Researcher: The target is a putative bacterial pterin-4-alpha-carbinolamine dehydratase. The site is a set of strands with a neighbouring helix and loop, and the binder is a nanobody.

Target sequence: MVNYETQVCTACRADAPRATQTQIEDFLHEYPNWELLESEGIPQLVRGYTFKNYAEALKFTNLVADLSEREGHHPAILLEWGKVRVSWWTHKIRGLHENDFIMSAKTDQLYNP

Starting nanobody: QVQLQESGGGLVQAGGSLRLSCTTSGFTSDIVKLSWFRQAPGEEREFVGAIYREANFAYYADSVKGRFTISRDNAKNTFYLQMNSLKTEDTAVYYCAARDIFSPSSNSYDYWGQGTQVTVSS

Structure prediction before any mutation:
């Protein structure tokens, strides 16, 4: 068992290997609220979070953005009324890296329903 | 408007194979995962396996791993359950289901088909 929420992101070189299929499967098994999406050939980890109103969704969005700046790794965030969708991938490798697992787990810790 | 319809159920001998189809319509962009469930008489509904709508990744319950395969044909708006090496304990009504990314938990599925009966005789 790997506790990604306690780890920190590391620098990702452009030649770093993408996460293997087994690593992705293991992550999704341990963090089952995350889903896999592929867009334009780029695999991403995606989760939708719900809130009672826009203000609470905005507060969560800002927490994710702040976490992203501290770790130096950045997601796509879609904010709607009572809903936030967060997508993680590593741009340099056009795919998934261990940093994406770490950030997905840390994003979950910001969510207090 | 989201609809799922199973087909392909029937009677098959143990050791045999059967392919179920789930035809879908009205999907929004928030639907991210498609799954098969089954329910035998007097039992709770049981997860069989899932496939991501926009990724080539599927996973299965331990009881069916290596015997069942999920695939999809996006051009036909259909996903499939290929069942091989069938056992009498696979007898159940099989349901297909779809999950919205905003569902409250990982095991929540928002849309369900009506089910198709699979009966495996010894």
């Amino acid at each position: 068992m790997v506790n990604y929420e306690t780890q920190v992101c590391t620098a990702c070189r452009a030649d770093a290997p993408r996460a293997t299929q087994t690593q992705i499967e293991d992550f999704l098994h341990e963090y089952p609220n995350w889903e896999l999406l592929e867009s334009e050939g780029i695999p991403q980890l995606v989760r939708g979070y719900t809130f009672k109103n826009y203000a609470e969704a905005l507060k969560f969005t800002n927490l994710v953005a702040d976490l992203s700046e501290r770790e130096g790794h950045h997601p796509a965030i879609l904010l709607e009324w009572g809903k936030v969708r967060v997508s993680w991938w590593t741009h340099k490798i056009r795919g998934l890296h261990e940093n994406d697992f770490i950030m997905s787990a840390k994003t979950d810790q910001l969510y207090n329903p | 408007q989201v609809q799922l319809q199973e087909s392909g159920g029937g009677l098959v001998q143990a050791g045999g194979s059967l392919r179920l189809s789930c035809t879908t319509s009205g999907f929004t962009s928030d639907i991210v995962k498609l799954s098969w469930f089954r329910q035998a008489p007097g039992e709770e509904r049981e997860f069989v396996g899932a496939i991501y709508r926009e990724a080539n990744f599927a996973y299965y319950a331990d009881s069916v791993k290596g015997r069942f395969t999920i695939s999809r044909d996006n051009a036909k708006n259909t996903f499939y359950l290929q069942m091989n090496s069938l056992k009498t304990e696979d007898t159940a009504v099989y349901y297909c289901a779809a999950r919205d990314i905003f569902s409250p938990s990982s095991n929540s599925y928002d849309y369900w088909g009506q089910g198709t009966q699979v009966t495996v005789s010894s």

Modeller: The structures and binding effects are all computed, not measured, and may be mistaken. Residues are numbered sequentially along each chain, without an antibody scheme.

Researcher: The first step pairs E54→N in CDR2 with S106→G in CDR3. E54 touches target L37 and shares a backbone hydrogen bond with E38; S106 rests on target P32 and N33, bonding to the latter through its backbone. Should I expect binding to change?

Modeller: Yes, it is predicted to improve, so both mutations enter the parent sequence. N54 keeps the same contacts, G106 keeps only the hydrogen bond, and binder R99 now packs against its salt-bridge partner, target E35. Removing a negative charge near target E38 may help, but this step cannot separate the two mutations.

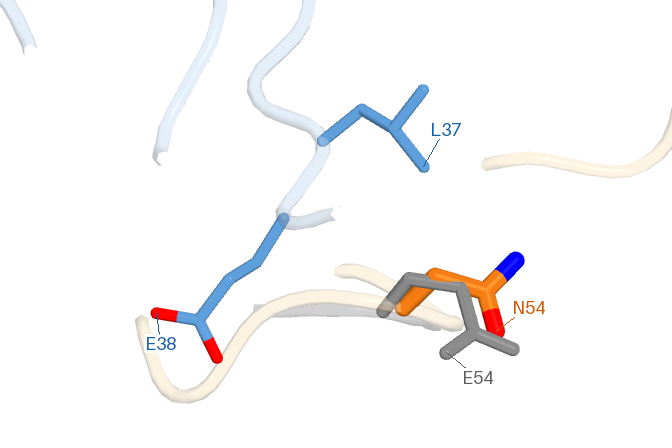
E54→N beside target L37 and E38, with the old side chain gray, the new one orange and target residues blue. In every panel, a dashed line is a polar contact in that particular model; the text counts only contacts that most of the models share.

Researcher: In CDR3, I101 lies against target V46 and R47. How should I101→F rank against the parent sequence?

Modeller: Far below it in predicted binding. The ring keeps those contacts and adds target E35, G48 and R85, while binder R99 stops packing on E35. Its bulk may disturb the surrounding fit.

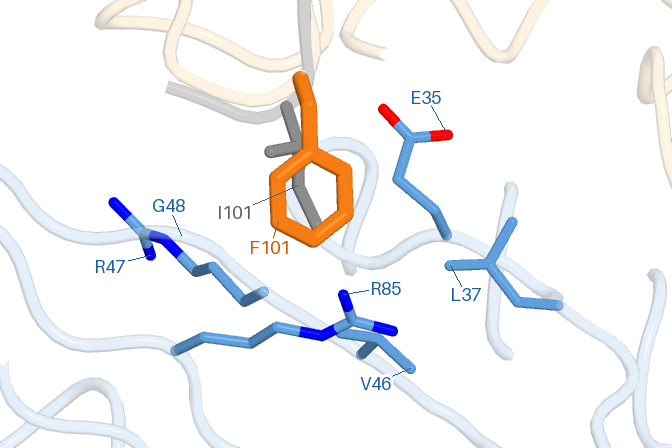
I101→F with target E35, V46, R47, G48 and R85.

Researcher: Following I101→E, which puts a charge by that same V46 and R47 patch, how does the binder compare?

Modeller: It is predicted to bind far worse, so isoleucine stays. Glutamate forms a salt bridge with target R85 but leaves V46 and R47. The charge pair probably cannot replace the hydrophobic packing.

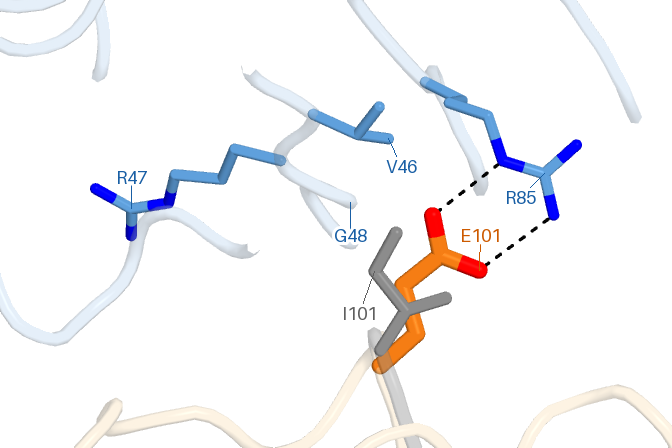
I101→E with target V46, R47, G48 and R85.

Researcher: F57 in CDR2 covers target Q21, I24, E25 and L28 on the helix, plus L36. Would F57→L destabilise the complex?

Modeller: No, the complex is predicted to be stabilised, and L57 is carried forward. Leucine touches only target E25 and L36. It may fit more comfortably beside the helix, though the contacts alone don't explain the gain.

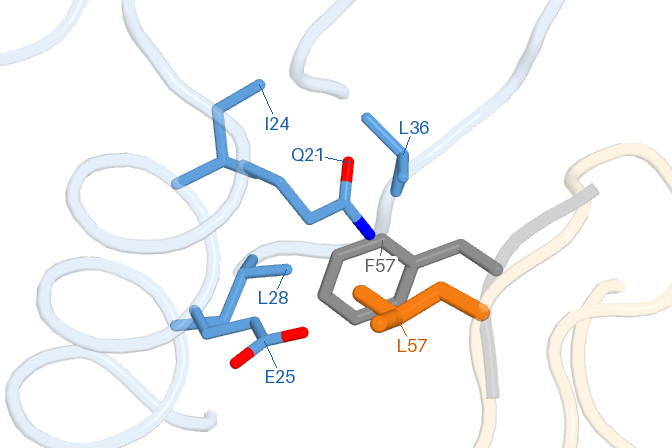
F57→L with target Q21, I24, E25, L28 and L36.

Researcher: F102 in CDR3 sits on target G48, T50 and K83. Is it true that F102→T leaves binding unaffected?

Modeller: No, predicted binding drops sharply. Threonine cannot be placed reliably, so its contacts are uncertain. It is probably too small to cover the strand surface as the ring does.

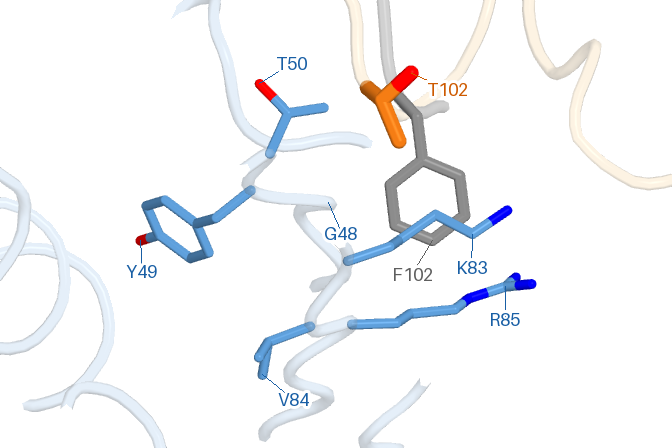
F102→T with target G48, Y49, T50 and K83.

Researcher: V32 in CDR1 touches target E35. Does V32→K improve binding, or is it a liability?

Modeller: It is predicted to be a severe liability. The lysine lands near target R85, and binder K33 loses its salt bridge to target E35. Repulsion between positive charges is a plausible cause.

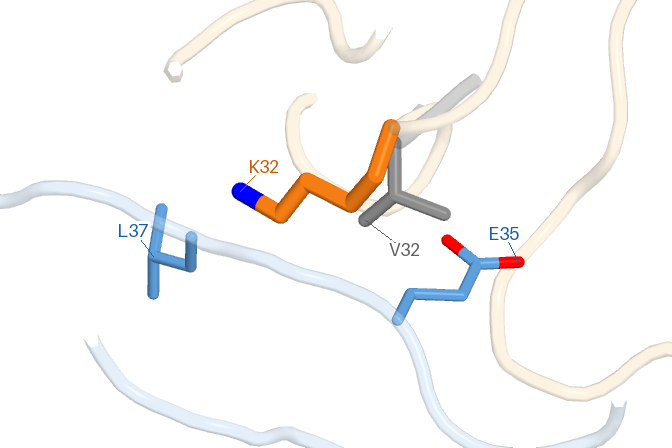
V32→K with target E35 and L37.

Researcher: The backbone of binder G106 hydrogen-bonds to target N33. Should G106→T leave binding intact, or change it?

Modeller: The predicted change is for the worse. Threonine leans on target P32 and N33, but the hydrogen bond goes. A side chain branching so near the backbone may hinder the conformation that bond needs.

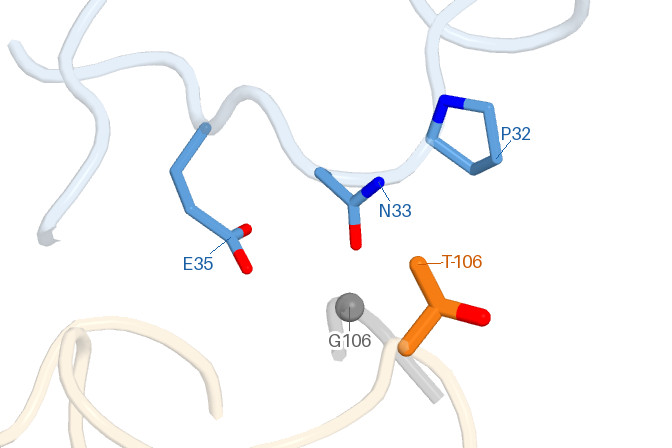
G106→T with target P32, N33 and E35.

Researcher: Binder L57 contacts target E25 and L36. Where does L57→I rank?

Modeller: Below the parent sequence in modelled binding. Isoleucine keeps target L36 but loses E25, suggesting that its earlier branch point suits the space beside the helix less well.

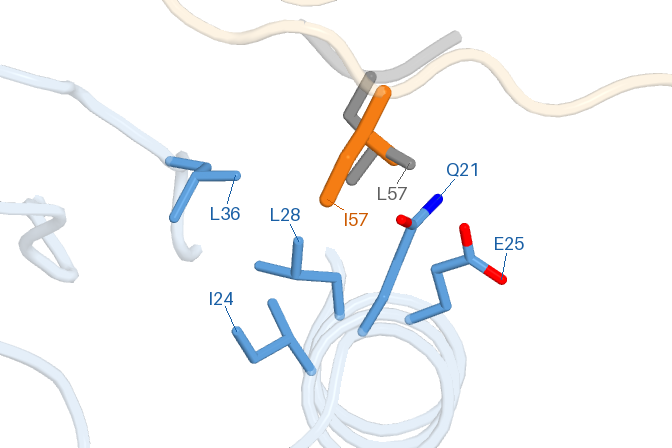
L57→I with target E25, L28 and L36.

Researcher: K33 in CDR1 forms a salt bridge with target E35. How does the binder compare after K33→R?

Modeller: It is expected to bind better, and R33 joins the parent sequence. Arginine keeps the bridge, packs against E35 and hydrogen-bonds to the backbone of target P32. Its broad guanidinium group likely lets it serve both partners at once.

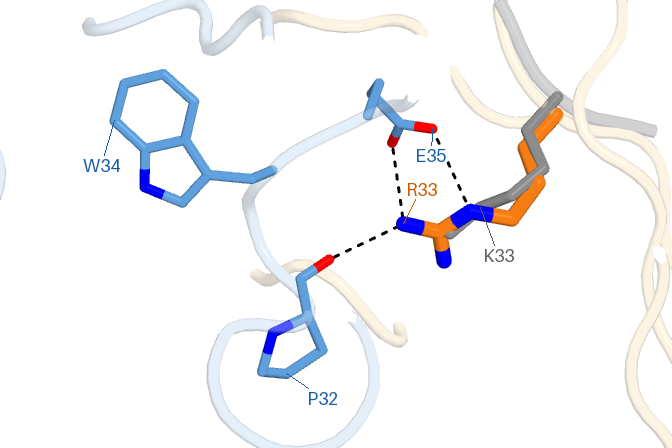
K33→R with target P32, W34 and E35.

Researcher: A55 in CDR2 touches target L36. Would you expect A55→M to destabilise the complex?

Modeller: Yes, that is the prediction. Methionine extends from target L36 to L37 and E38, but binder N54 loses its backbone hydrogen bond with E38. That loss may outweigh the added packing.

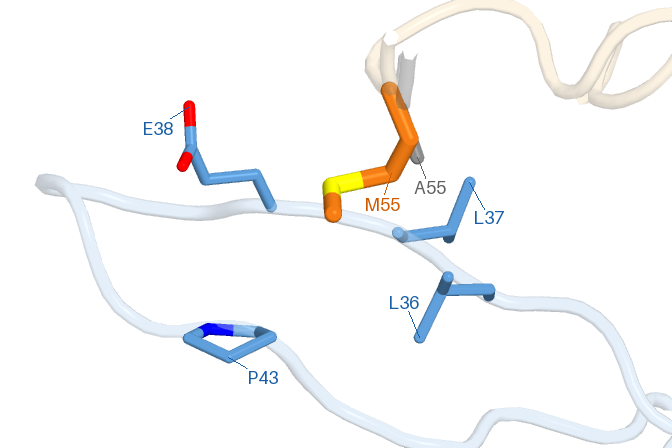
A55→M with target L36, L37, E38 and P43.

Researcher: Binder R33 holds target E35 and the P32 backbone. Would binding be unaffected by R33→T?

Modeller: No, computed binding falls steeply. Threonine hydrogen-bonds to E35, but the salt bridge and P32 bond disappear, as does the bond from binder G106 to target N33. This position seems to need both reach and positive charge.

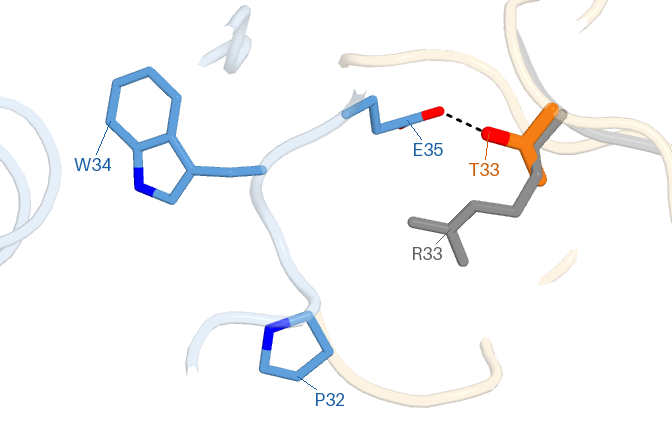
R33→T with target P32, W34 and E35.

Researcher: Binder F102 now lies across target G48, Y49, T50 and K83. Is F102→W an improvement or a liability?

Modeller: Neither; predicted binding is about the same, and phenylalanine stays. Tryptophan covers that patch plus target V84 and R85. An aromatic face appears to be what matters, with little return on extra area.

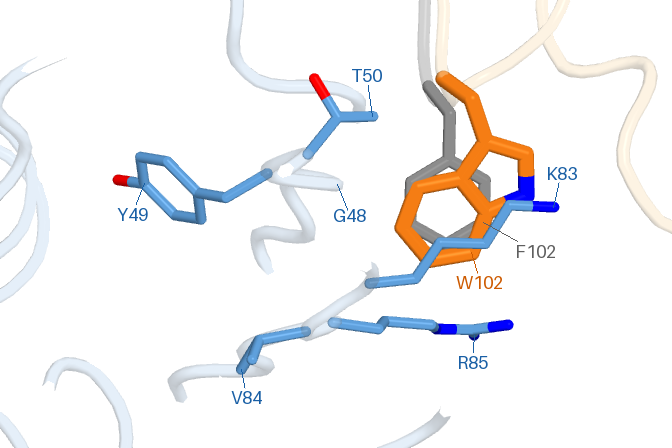
F102→W with target G48, Y49, T50, K83, V84 and R85.

Researcher: Binder V32 still rests against target E35. Should I expect V32→N to alter binding?

Modeller: It is predicted to leave binding intact, and the parent sequence keeps valine. Asparagine hydrogen-bonds to target E35 and the L36 backbone, perhaps an even trade for valine's packing.

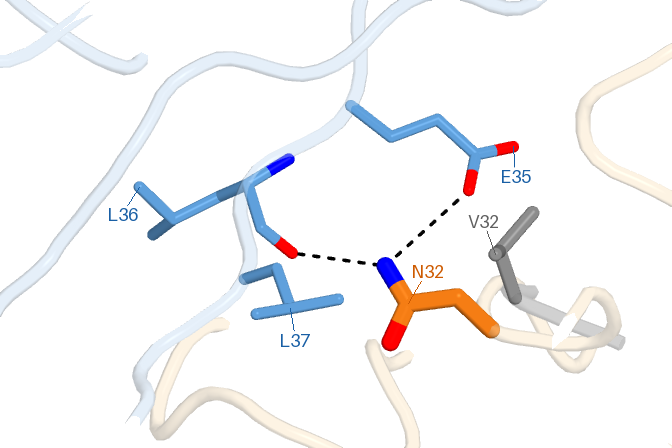
V32→N with target E35, L36 and L37.

Researcher: How does A55→Y rank, replacing the binder's small contact with target L36?

Modeller: Level with the parent sequence in predicted binding, so alanine stays. Tyrosine reaches target L36, L37, E38 and P43, while binder L57 loses L36. Unlike methionine, it preserves the backbone bond of binder N54, which may be why this larger residue is tolerated.

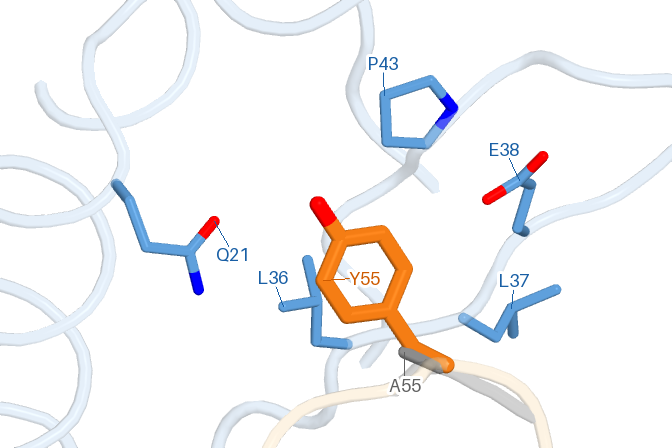
A55→Y with target L36, L37, E38 and P43.

Researcher: Y52 in CDR2 nestles against target L28, E35 and L36. Following Y52→M, how does the binder compare?

Modeller: It is predicted to bind far worse. Methionine only grazes E35 and L36 and misses L28. A flexible chain probably cannot fill the space between helix and strand as the ring does.

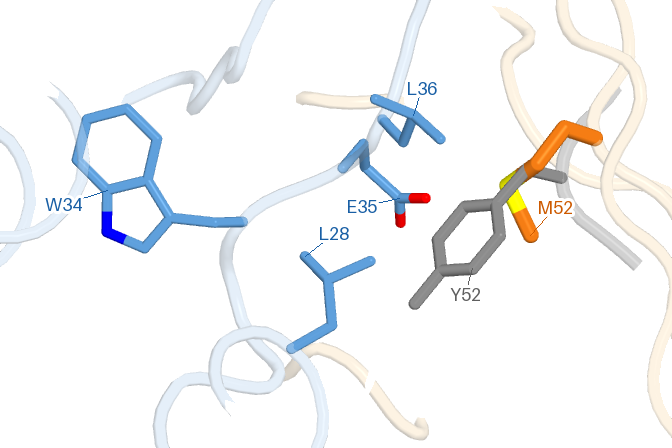
Y52→M with target L28, W34, E35 and L36.

Researcher: Y52→R with F102→D replaces both that ring and the one over target G48, Y49, T50 and K83. Would the pair destabilise the complex?

Modeller: Yes, greatly, according to the prediction. Binder R52 touches target L28, bonds to the W34 backbone and forms a salt bridge with E35; binder D102 pairs with target K83 and R85. Binder N54 also loses its backbone bond. The new salt bridges apparently cannot repay the lost packing, though neither mutation can be blamed alone.

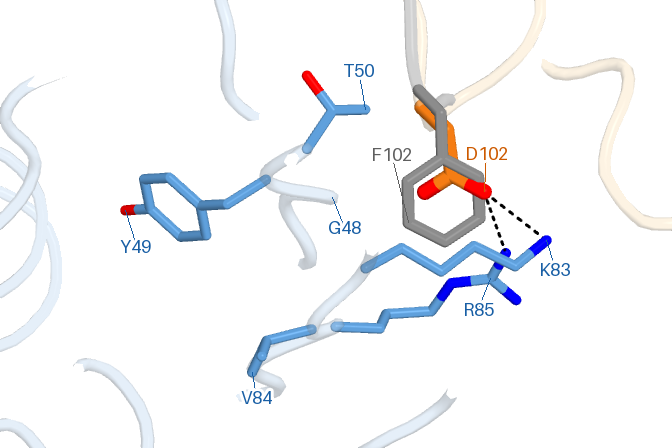
F102→D with target G48, Y49, T50, K83 and R85.

Researcher: Which design ranks best overall?

Modeller: The one carrying E54→N, S106→G, F57→L and K33→R. Its predicted binding is far better than the starting nanobody's, and its interface is modelled with confidence.

Final sequence: QVQLQESGGGLVQAGGSLRLSCTTSGFTSDIVRLSWFRQAPGEEREFVGAIYRNANLAYYADSVKGRFTISRDNAKNTFYLQMNSLKTEDTAVYYCAARDIFSPSGNSYDYWGQGTQVTVSS

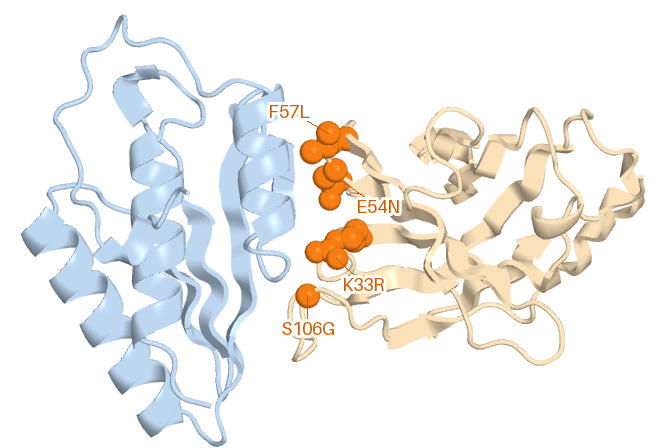
The whole final complex, with the target pale blue, the binder pale orange and side chains that differ from the start as orange spheres.

Researcher: What does this target want from a binder?

Modeller: The predictions favor a long, positive side chain at binder position 33, preferably arginine, joining binder R99 at target E35. Around that, they favor well-fitted packing from the binder: tyrosine at 52 between helix and strand, leucine at 57, isoleucine at 101 and an aromatic ring at 102 across the strands. They also favor keeping the backbone hydrogen bonds to target E38 and N33, made here by binder N54 and G106. Binder position 32 accepts neutral valine or asparagine, and 55 accepts alanine or tyrosine.

They disfavor lysine at 32, threonine at 33, 102 or 106, methionine at 52 or 55, isoleucine at 57, and a ring or an acid at 101. Extra contacts and salt bridges tend not to raise predicted binding when they cost existing packing or backbone bonds.